The target is the peroxyureidoacrylate/ureidoacrylate amidohydrolase RutB from Pseudomonadota.

Target sequence: MKKALVIIDLINDIIDIKGKIPSCAEQVSTHHIIHNANIAIQWAKENNIPCIFVKVGFQSSYLELPHQSPMFGKAQQYRALELGQWGTEFHPDLMVNKDDMVITKPRVNPFYNTALDSVLRANAITDVYFCGVSTCWAIQSAVRDAHDRDYCVHIISDACTSATEQEHQRSLAMLSRIATLHQAKTLDT

Starting minibinder: GLRRVRRVVRESQALLAEHAADLPDDVVDNVRMNLDFWAEALGPDDDSGVVNRDAGFAPLFPVDDPAYVRSFLRILFRHYAEYPVFRRMDRLLD

Predicted starting complex, target first:
């Protein structure tokens, strides 16, 4: 049984109040999401479990931007989610090592047009653990897609959040039917 | 409700404009961007209660949830609480 930890979109534009789309900033702060994500990352390191960090972002040209998207279409106007800028850097307290794999995704779903599935398959991963933001968007898409790819899916629920607690809990209620929910501190077995 | 948070946003915009010359440009830019987003997203000043889902990144925010808007604004204002004007804005949320 081979495990991987996938950490999604803990980047400044989304989770810092100074970001361009700080929809999760309040909940990340209130629920100590970075602290809890770091507990999960430490667990992964102690157990030789690979950590894969994922960020959504666009090149400075925004050539990959879906201009008609209700979610992404205005990103260029605000210079939001621009790769190479502070907004797409990981939170400064997040435990990212120099050698950790970083995947950039062009959409909500971390599998969509990325190497994620190839990386997981190349490492014979059977059990995928997700954390990050937002529970109702990127985590939702990742869990459903991973399920359809026949992974055993896990969610570190106290290392995930959404814009509101209600959105977070509603998402977990749906996803718990196809994924095992964990808390970061109880991952040690 | 929505009417209350709309009023706080408008009053905060006025306070920011009044004090902008005494603040660092990056602080003014950050707070103005957020207040302008909420002013647009919270919708027209009418009785419909309708929010503007075409504002900025409205689909990523619960723009029709006054408790969320209040909580967001409180974090924004307290982040800059070293400047008295933002402590005044924070008090408007009470």
């Amino acid at each position: 049984m081979k495990k991987a930890l996938v950490i999604i979109d803990l980047i400044n534009d989304i989770i810092d109040i100074k970001g361009k789309i700080p929809s999760c900033a309040e909940q990340v702060s209130t629920h100590h999401i970075i602290h809890n994500a770091n507990i999960a990352i430490q667990w992964a390191k102690e157990n030789n479990i690979p950590c894969i960090f994922v960020k959504v972002g666009f090149q400075s040209s925004y050539l990959e931007l879906p201009h008609q998207s209700p979610m992404f279409g205005k990103a260029q106007q605000y210079r939001a989610l621009e790769l190479g800028q502070w907004g797409t850097e990981f939170h400064p307290d997040l435990m990212v090592n120099k050698d950790d794999m970083v995947i950039t995704k062009p959409r909500v779903n971390p599998f969509y047009n990325t190497a994620l599935d190839s990386v997981l398959r190349a490492n014979a991963i059977t059990d995928v653990y997700f954390c990050g933001v937002s529970t109702c968007w990127a985590i939702q898409s990742a869990v459903r897609d991973a399920h359809d790819r026949d992974y055993c899916v896990h969610i570190i629920s106290d290392a995930c959040t959404s814009a509101t607690e209600q959105e977070h809990q509603r998402s977990l209620a749906m996803l718990s039917r196809i994924a095992t929910l964990h808390q970061a501190k109880t991952l040690d077995t | 409700g929505l009417r209350r948070v709309r009023r706080v946003v408008r009053e905060s915009q006025a306070l920011l404009a009044e004090h902008a010359a005494d603040l660092p440009d990056d602080v003014v830019d950050n707070v103005r961007m957020n207040l302008d987003f909420w002013a647009e997203a919270l919708g027209p000043d009418d009785d419909s209660g309708v929010v503007n889902r075409d504002a900025g990144f409205a689909p990523l925010f619960p723009v029709d949830d006054p408790a969320y808007v209040r909580s967001f604004l409180r974090i924004l204002f307290r982040h800059y609480a070293e400047y008295p004007v933002f402590r005044r804005m924070d008090r408007l949320l009470d």

Every structure and outcome here is computed, with no binding measurement behind it.

Binder Met33, on helix 2, touches target Lys20, while Ile75, on helix 3, rests against target Ile17 and Glu26. What do M33F and I75A do together?

Prediction: The variant outperforms the starting design in silico and becomes the parent. Phe33 reaches target Tyr78 as well as Lys20, while Ala75 makes little contact and binder Ser71 loses its hydrogen bond to target Glu26. The ring's packing may outweigh those losses, but the two mutations are not separated here.

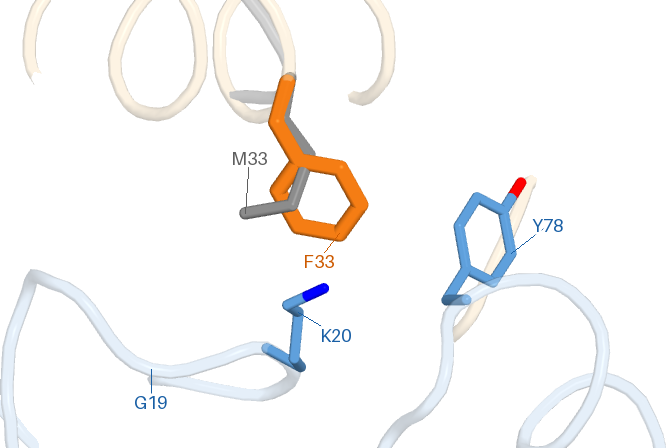
M33F near target Gly19, Lys20 and Tyr78, with the old side chain gray, the new one orange and target residues blue. These views use one predicted model apiece and draw its polar contacts as dashes; the discussion ignores those that don't recur across predictions.

In the binder's loop, Asp54 makes a backbone hydrogen bond to target Lys74, and Leu60 contacts target Ile21, Met71 and Trp137. How does D54P with L60W fare?

Prediction: It ranks far worse, and the parent stays. Trp60 reaches target Ile14, Phe72 and Leu81 and bonds to the Met71 backbone, while Pro54 trades the hydrogen bond for contact with target Pro70. Either the rigid proline or the bulky tryptophan may distort the loop.

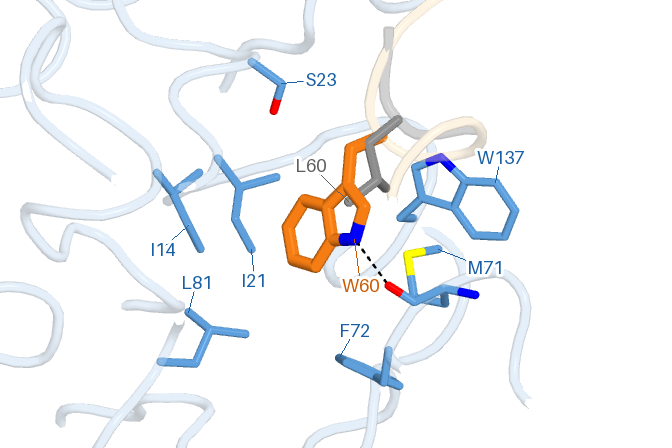
L60W among target Ile14, Ile21, Met71, Phe72 and Leu81.

Binder Phe33 lies against target Lys20 and Tyr78. What follows from F33Y?

Prediction: The modelled interface improves, giving a new parent. Tyr33 keeps both contacts and adds a hydrogen bond to the target's Lys20 backbone. The hydroxyl probably anchors a ring that already fits.

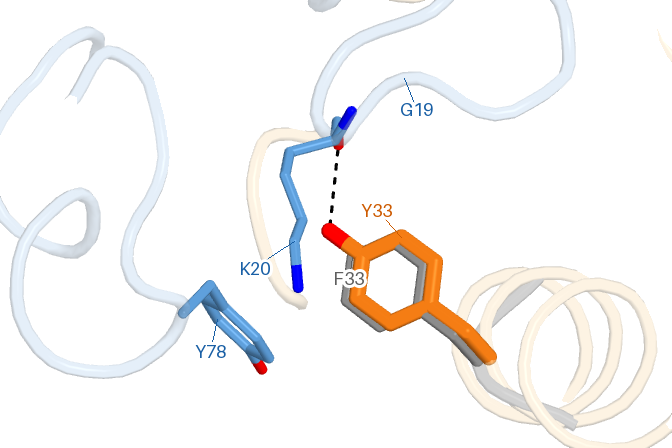
F33Y beside target Lys20 and Tyr78.

Binder loop residue Phe57 touches target Ile21, Lys74, Ala75, Tyr78 and Ala80. How does I, a branched aliphatic, compare in F57I?

Prediction: The variant underperforms in silico and is dropped. Ile57 retains only target Ile21, suggesting that spanning this pocket takes a broad ring as well as hydrophobicity.

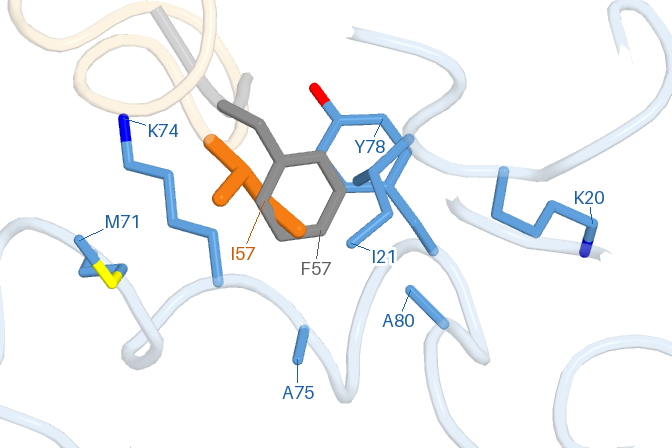
F57I among target Ile21, Lys74, Ala75, Tyr78 and Ala80.

Binder Tyr33 contacts target Lys20 and Tyr78 and bonds to the Lys20 backbone. What does Y33M do?

Prediction: The predicted loss is large, so Tyr33 stays. Methionine touches both target residues but lacks the hydrogen bond, and binder Asn30 and Leu60 each lose a contact. A flexible chain seems a poor substitute for an anchored ring.

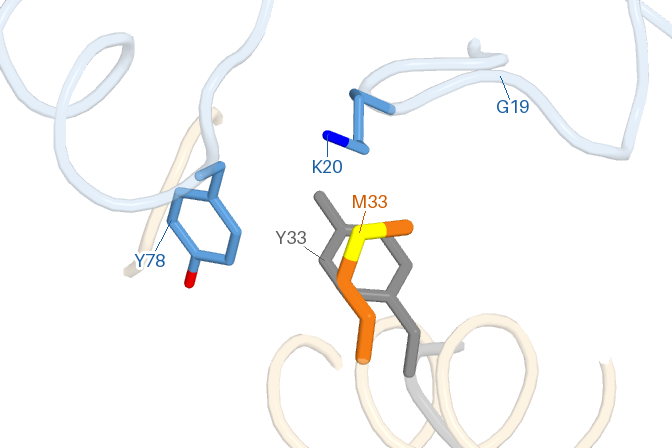
Y33M beside target Lys20 and Tyr78.

Binder Asn34, on helix 2, grazes target Ile17 and Pro22, and Leu60 meets target Ile21, Met71 and Trp137. Where does N34F with L60I rank?

Prediction: It ranks worse and is set aside. Phe34 settles against target Pro22, but Ile60 keeps only target Met71. Branching nearer the backbone may fit poorly, though either mutation could be responsible.

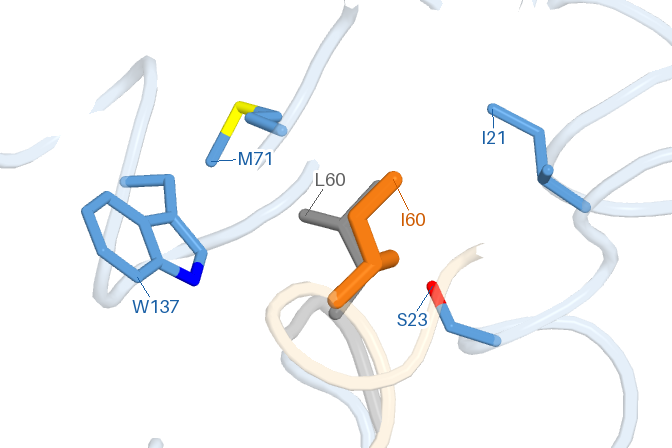
L60I near target Ile21, Met71 and Trp137.

On helix 2, binder Asn30 leans on target Lys18. What is the effect of N30H?

Prediction: The ranking is essentially unchanged, and Asn30 is retained. His30 keeps that contact and bonds to the target's Ile17 backbone. The contacts do not explain why the extra bond brings no advantage.

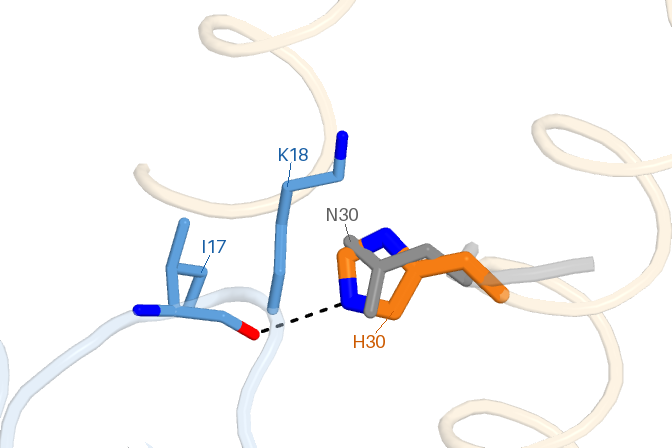
N30H beside target Ile17 and Lys18.

In the parent, binder Ala75 touches target Glu26. What happens with A75F?

Prediction: This mutation is predicted to improve binding and is carried forward. Phe75 covers target Ile17, Ala25, Glu26 and Ser29, and binder Asn30 gains a hydrogen bond to the target's Ile17 backbone. The ring likely buries surface that alanine leaves open.

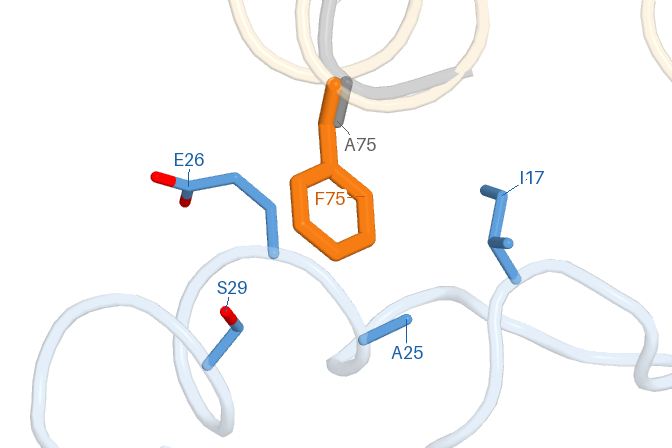
A75F against target Ile17, Ala25, Glu26 and Ser29.

Binder Phe75 covers that patch, while Tyr80, also on helix 3, only brushes target Lys18. How do F75G and Y80R fare together?

Prediction: The modelled interface deteriorates sharply, and neither is kept. Gly75 has no stable target contact, Arg80 remains peripheral, and binder Asn30 loses its hydrogen bond. Removing the ring is the likelier cause, and glycine may also loosen the helix.

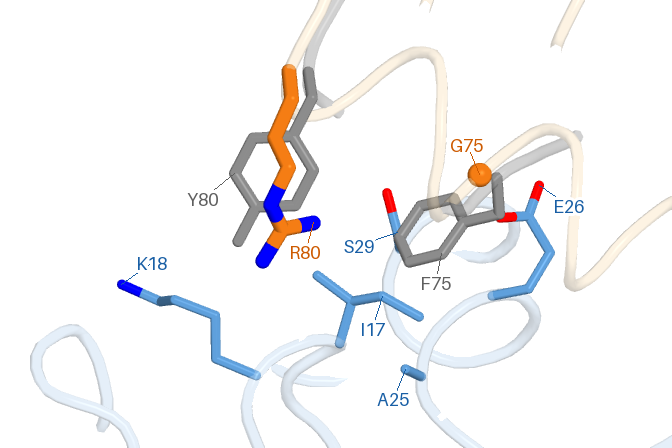
F75G and Y80R with target Ile17, Lys18, Ala25, Glu26 and Ser29.

Binder loop residue Phe61 lies along target Ile21, Pro22 and Ser23. What does F61W bring?

Prediction: It brings a predicted loss, so Phe61 remains. Trp61 touches the same residues, leaving the result unexplained by contacts alone.

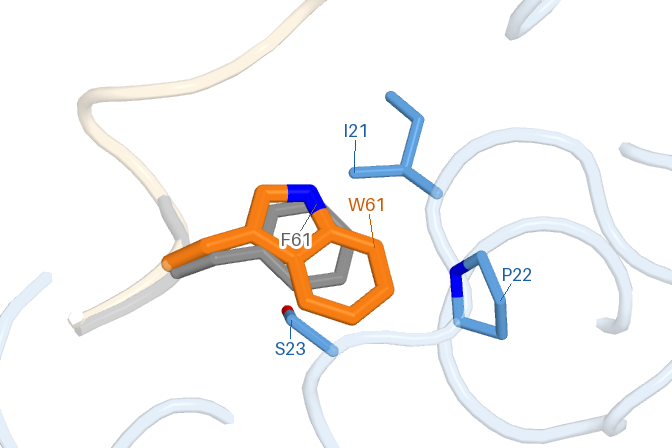
F61W along target Ile21, Pro22 and Ser23.

Binder Tyr33 bonds to the target's Lys20 backbone and touches Lys20 and Tyr78, while binder loop residue Pro59 meets target Pro70. What of Y33F with P59G?

Prediction: The pair underperforms in silico and is discarded. Phe33 keeps the packing without the bond, Gly59 scarcely reaches target Pro70, and binder Leu60 loses target Trp137. This fits the earlier benefit of the hydroxyl, though a more flexible loop may contribute.

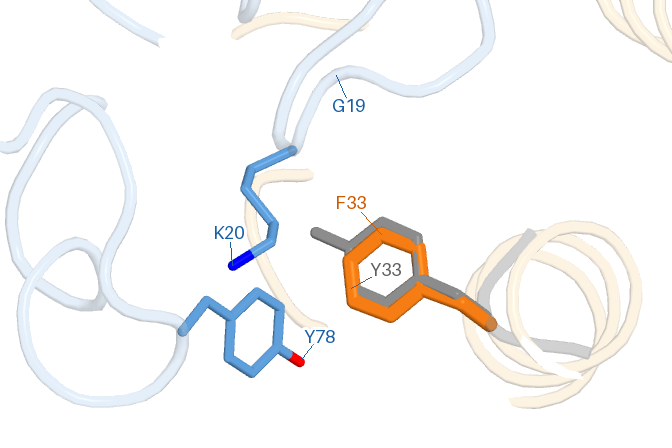
Y33F beside target Lys20 and Tyr78.

On helix 3, binder Tyr68 hydrogen-bonds to the target's Ser23 backbone and contacts its Ala163 and Thr164. How does Y68L compare?

Prediction: It ranks worse, leaving the parent in place. Leu68 holds only target Thr164, and binder Phe61 loses target Ile21 and Pro22. Tyrosine may both bridge two target loops and support the binder's own.

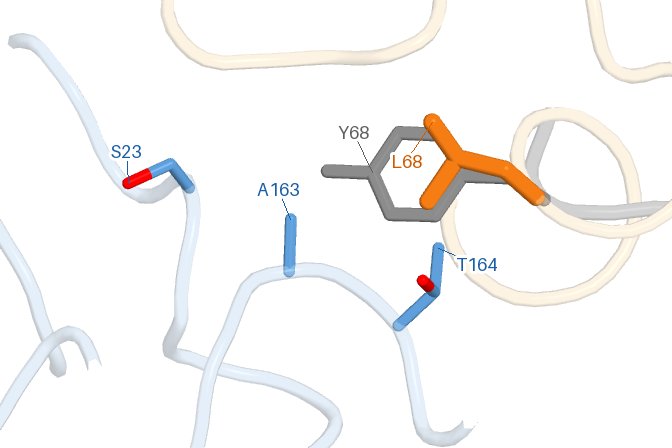
Y68L near target Ser23, Ala163 and Thr164.

Binder Asp54 has a backbone hydrogen bond to target Lys74, which its loop neighbor Ala55 hardly contacts. What do D54Y and A55W do?

Prediction: They are predicted to impair binding and are not adopted. Both rings merely skim the target, the Lys74 bond disappears, and binder Leu60 loses target Ile21. Binder Pro59 gains contacts, apparently too little compensation for a rearranged loop.

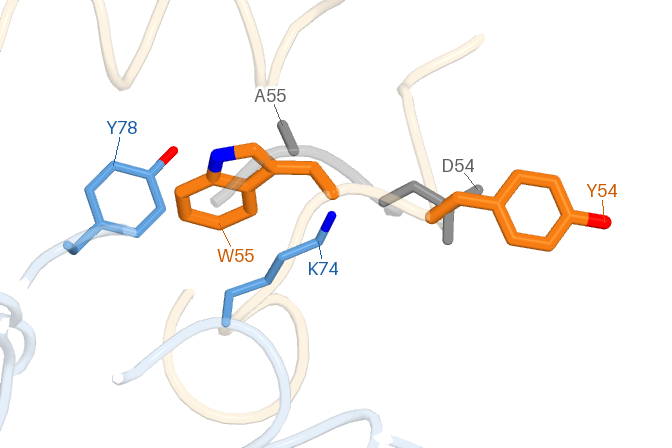
D54Y and A55W near target Lys74 and Tyr78.

Binder loop residue Gly56 grazes target Lys74 and Tyr78, and binder Tyr68 links target Ser23, Ala163 and Thr164. How does G56E with Y68M perform?

Prediction: The modelled interface deteriorates, so the parent stands. Glu56 hydrogen-bonds to target Tyr78, but Met68 keeps only target Thr164, and binder Phe57 and Leu60 lose contacts. The missing tyrosine, a displaced loop or both could account for this.

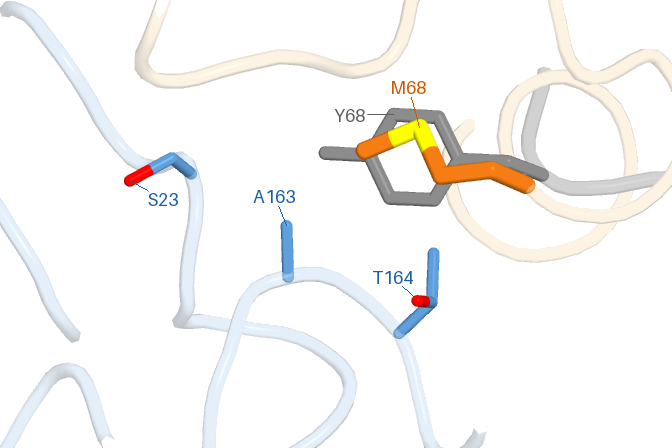
Y68M near target Ser23, Ala163 and Thr164.

Binder Leu60 contacts target Ile21, Met71 and Trp137, and binder Phe72, on helix 3, covers target Ile17 and Pro22. What results from L60H with F72E?

Prediction: The result is a predicted loss, and both are dropped. His60 bonds to the target's Met71 backbone but loses Trp137, and binder Tyr68 loses its hydrogen bond. Glu72 gives up hydrophobic packing and sits near target Glu26, where like charges probably repel.

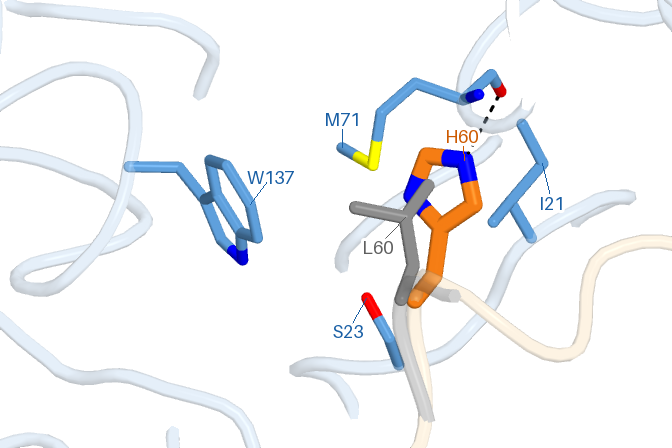
L60H near target Ile21, Met71 and Trp137.

Binder Phe57 fills the pocket around target Ala75 and Ala80, and binder Tyr68 bonds to the target's Ser23 backbone. Where does F57L with Y68F rank?

Prediction: This variant ranks worse and is not kept. Leu57 falls short of both alanines, while Phe68 preserves its packing but cannot form the bond. Either loss may matter, despite the conservative chemistry.

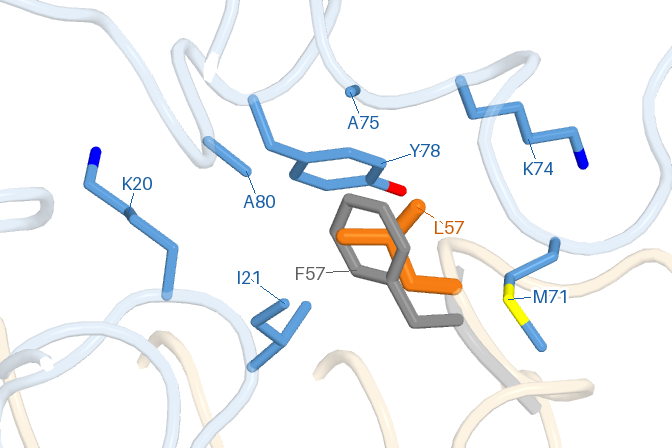
F57L among target Ile21, Lys74, Ala75, Tyr78 and Ala80.

Binder Ser71, on helix 3, is in marginal contact with target Glu26. What does S71K do?

Prediction: It ranks about level with the parent, which is retained. Lys71 rests against target Glu26 without a modelled salt bridge, so nearby opposite charges apparently offer little here.

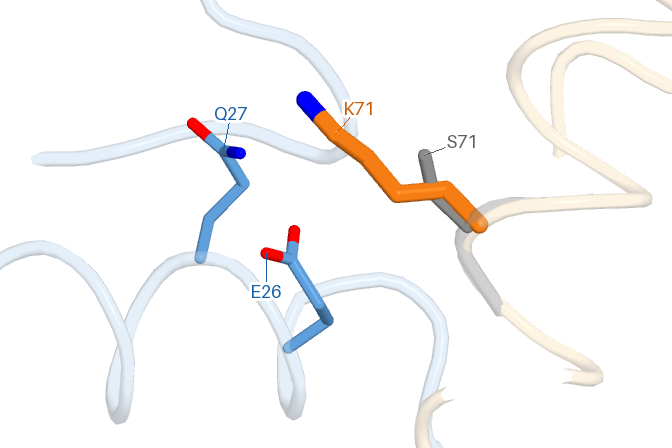
S71K beside target Glu26 and Gln27.

Binder Gly56 skims target Lys74 and Tyr78, and binder Leu76, on helix 3, touches target Ile17. How do G56S and L76R fare?

Prediction: They underperform heavily in silico and are rejected. Ser56 bonds to target Tyr78 and Arg76 to the target's Ile17 backbone, but binder Asn30 loses its own bond there, and binder Phe57 and Leu60 each lose a contact. The new bonds may come at the expense of better interactions.

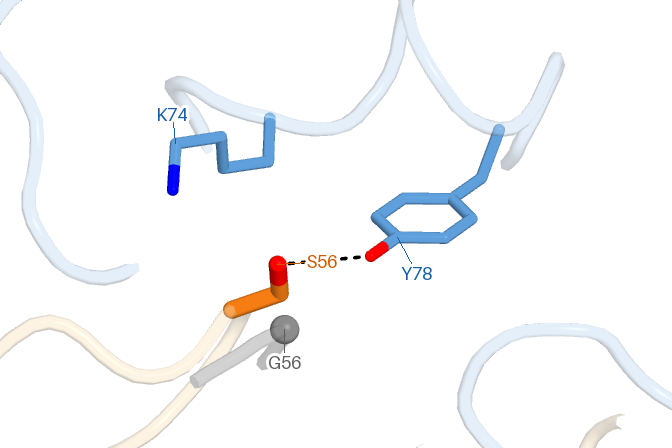
G56S beside target Lys74 and Tyr78.

The best design carries M33Y and I75F relative to the start, ranks far better than it, and has a confidently predicted interface.

Final minibinder: GLRRVRRVVRESQALLAEHAADLPDDVVDNVRYNLDFWAEALGPDDDSGVVNRDAGFAPLFPVDDPAYVRSFLRFLFRHYAEYPVFRRMDRLLD

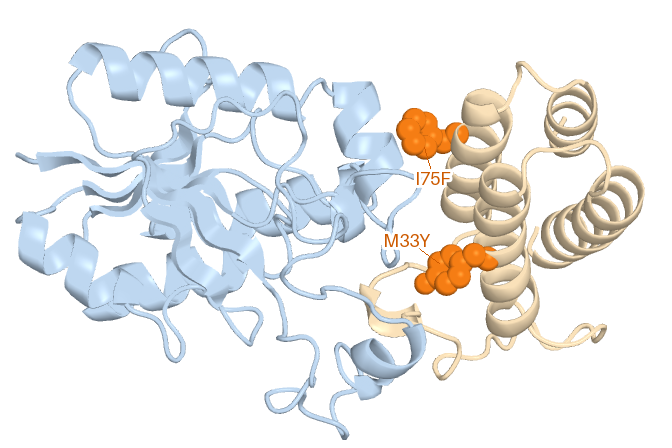
The final complex, with the target pale blue, the binder pale orange and the side chains changed by M33Y and I75F as orange spheres.

Against RutB, the predictions favor aromatic side chains matched to their sites. Tyrosine suits binder positions 33 and 68, where it combines packing with hydrogen bonds to the target backbone at Lys20 and Ser23. Phenylalanine suits position 57, in the pocket between target Ile21 and Ala80, and position 75, over target Ile17, Ala25, Glu26 and Ser29. At position 61 it is preferred to tryptophan.

The predictions also favor keeping binder Asp54, Gly56, Pro59, Leu60, Phe72 and Leu76, although that evidence comes from paired mutations. They argue against shrinking the key rings, crowding the loop or placing an acid near target Glu26. Added hydrogen bonds bring no predicted gain in variants that give up the loop's established packing at Phe57 or Leu60.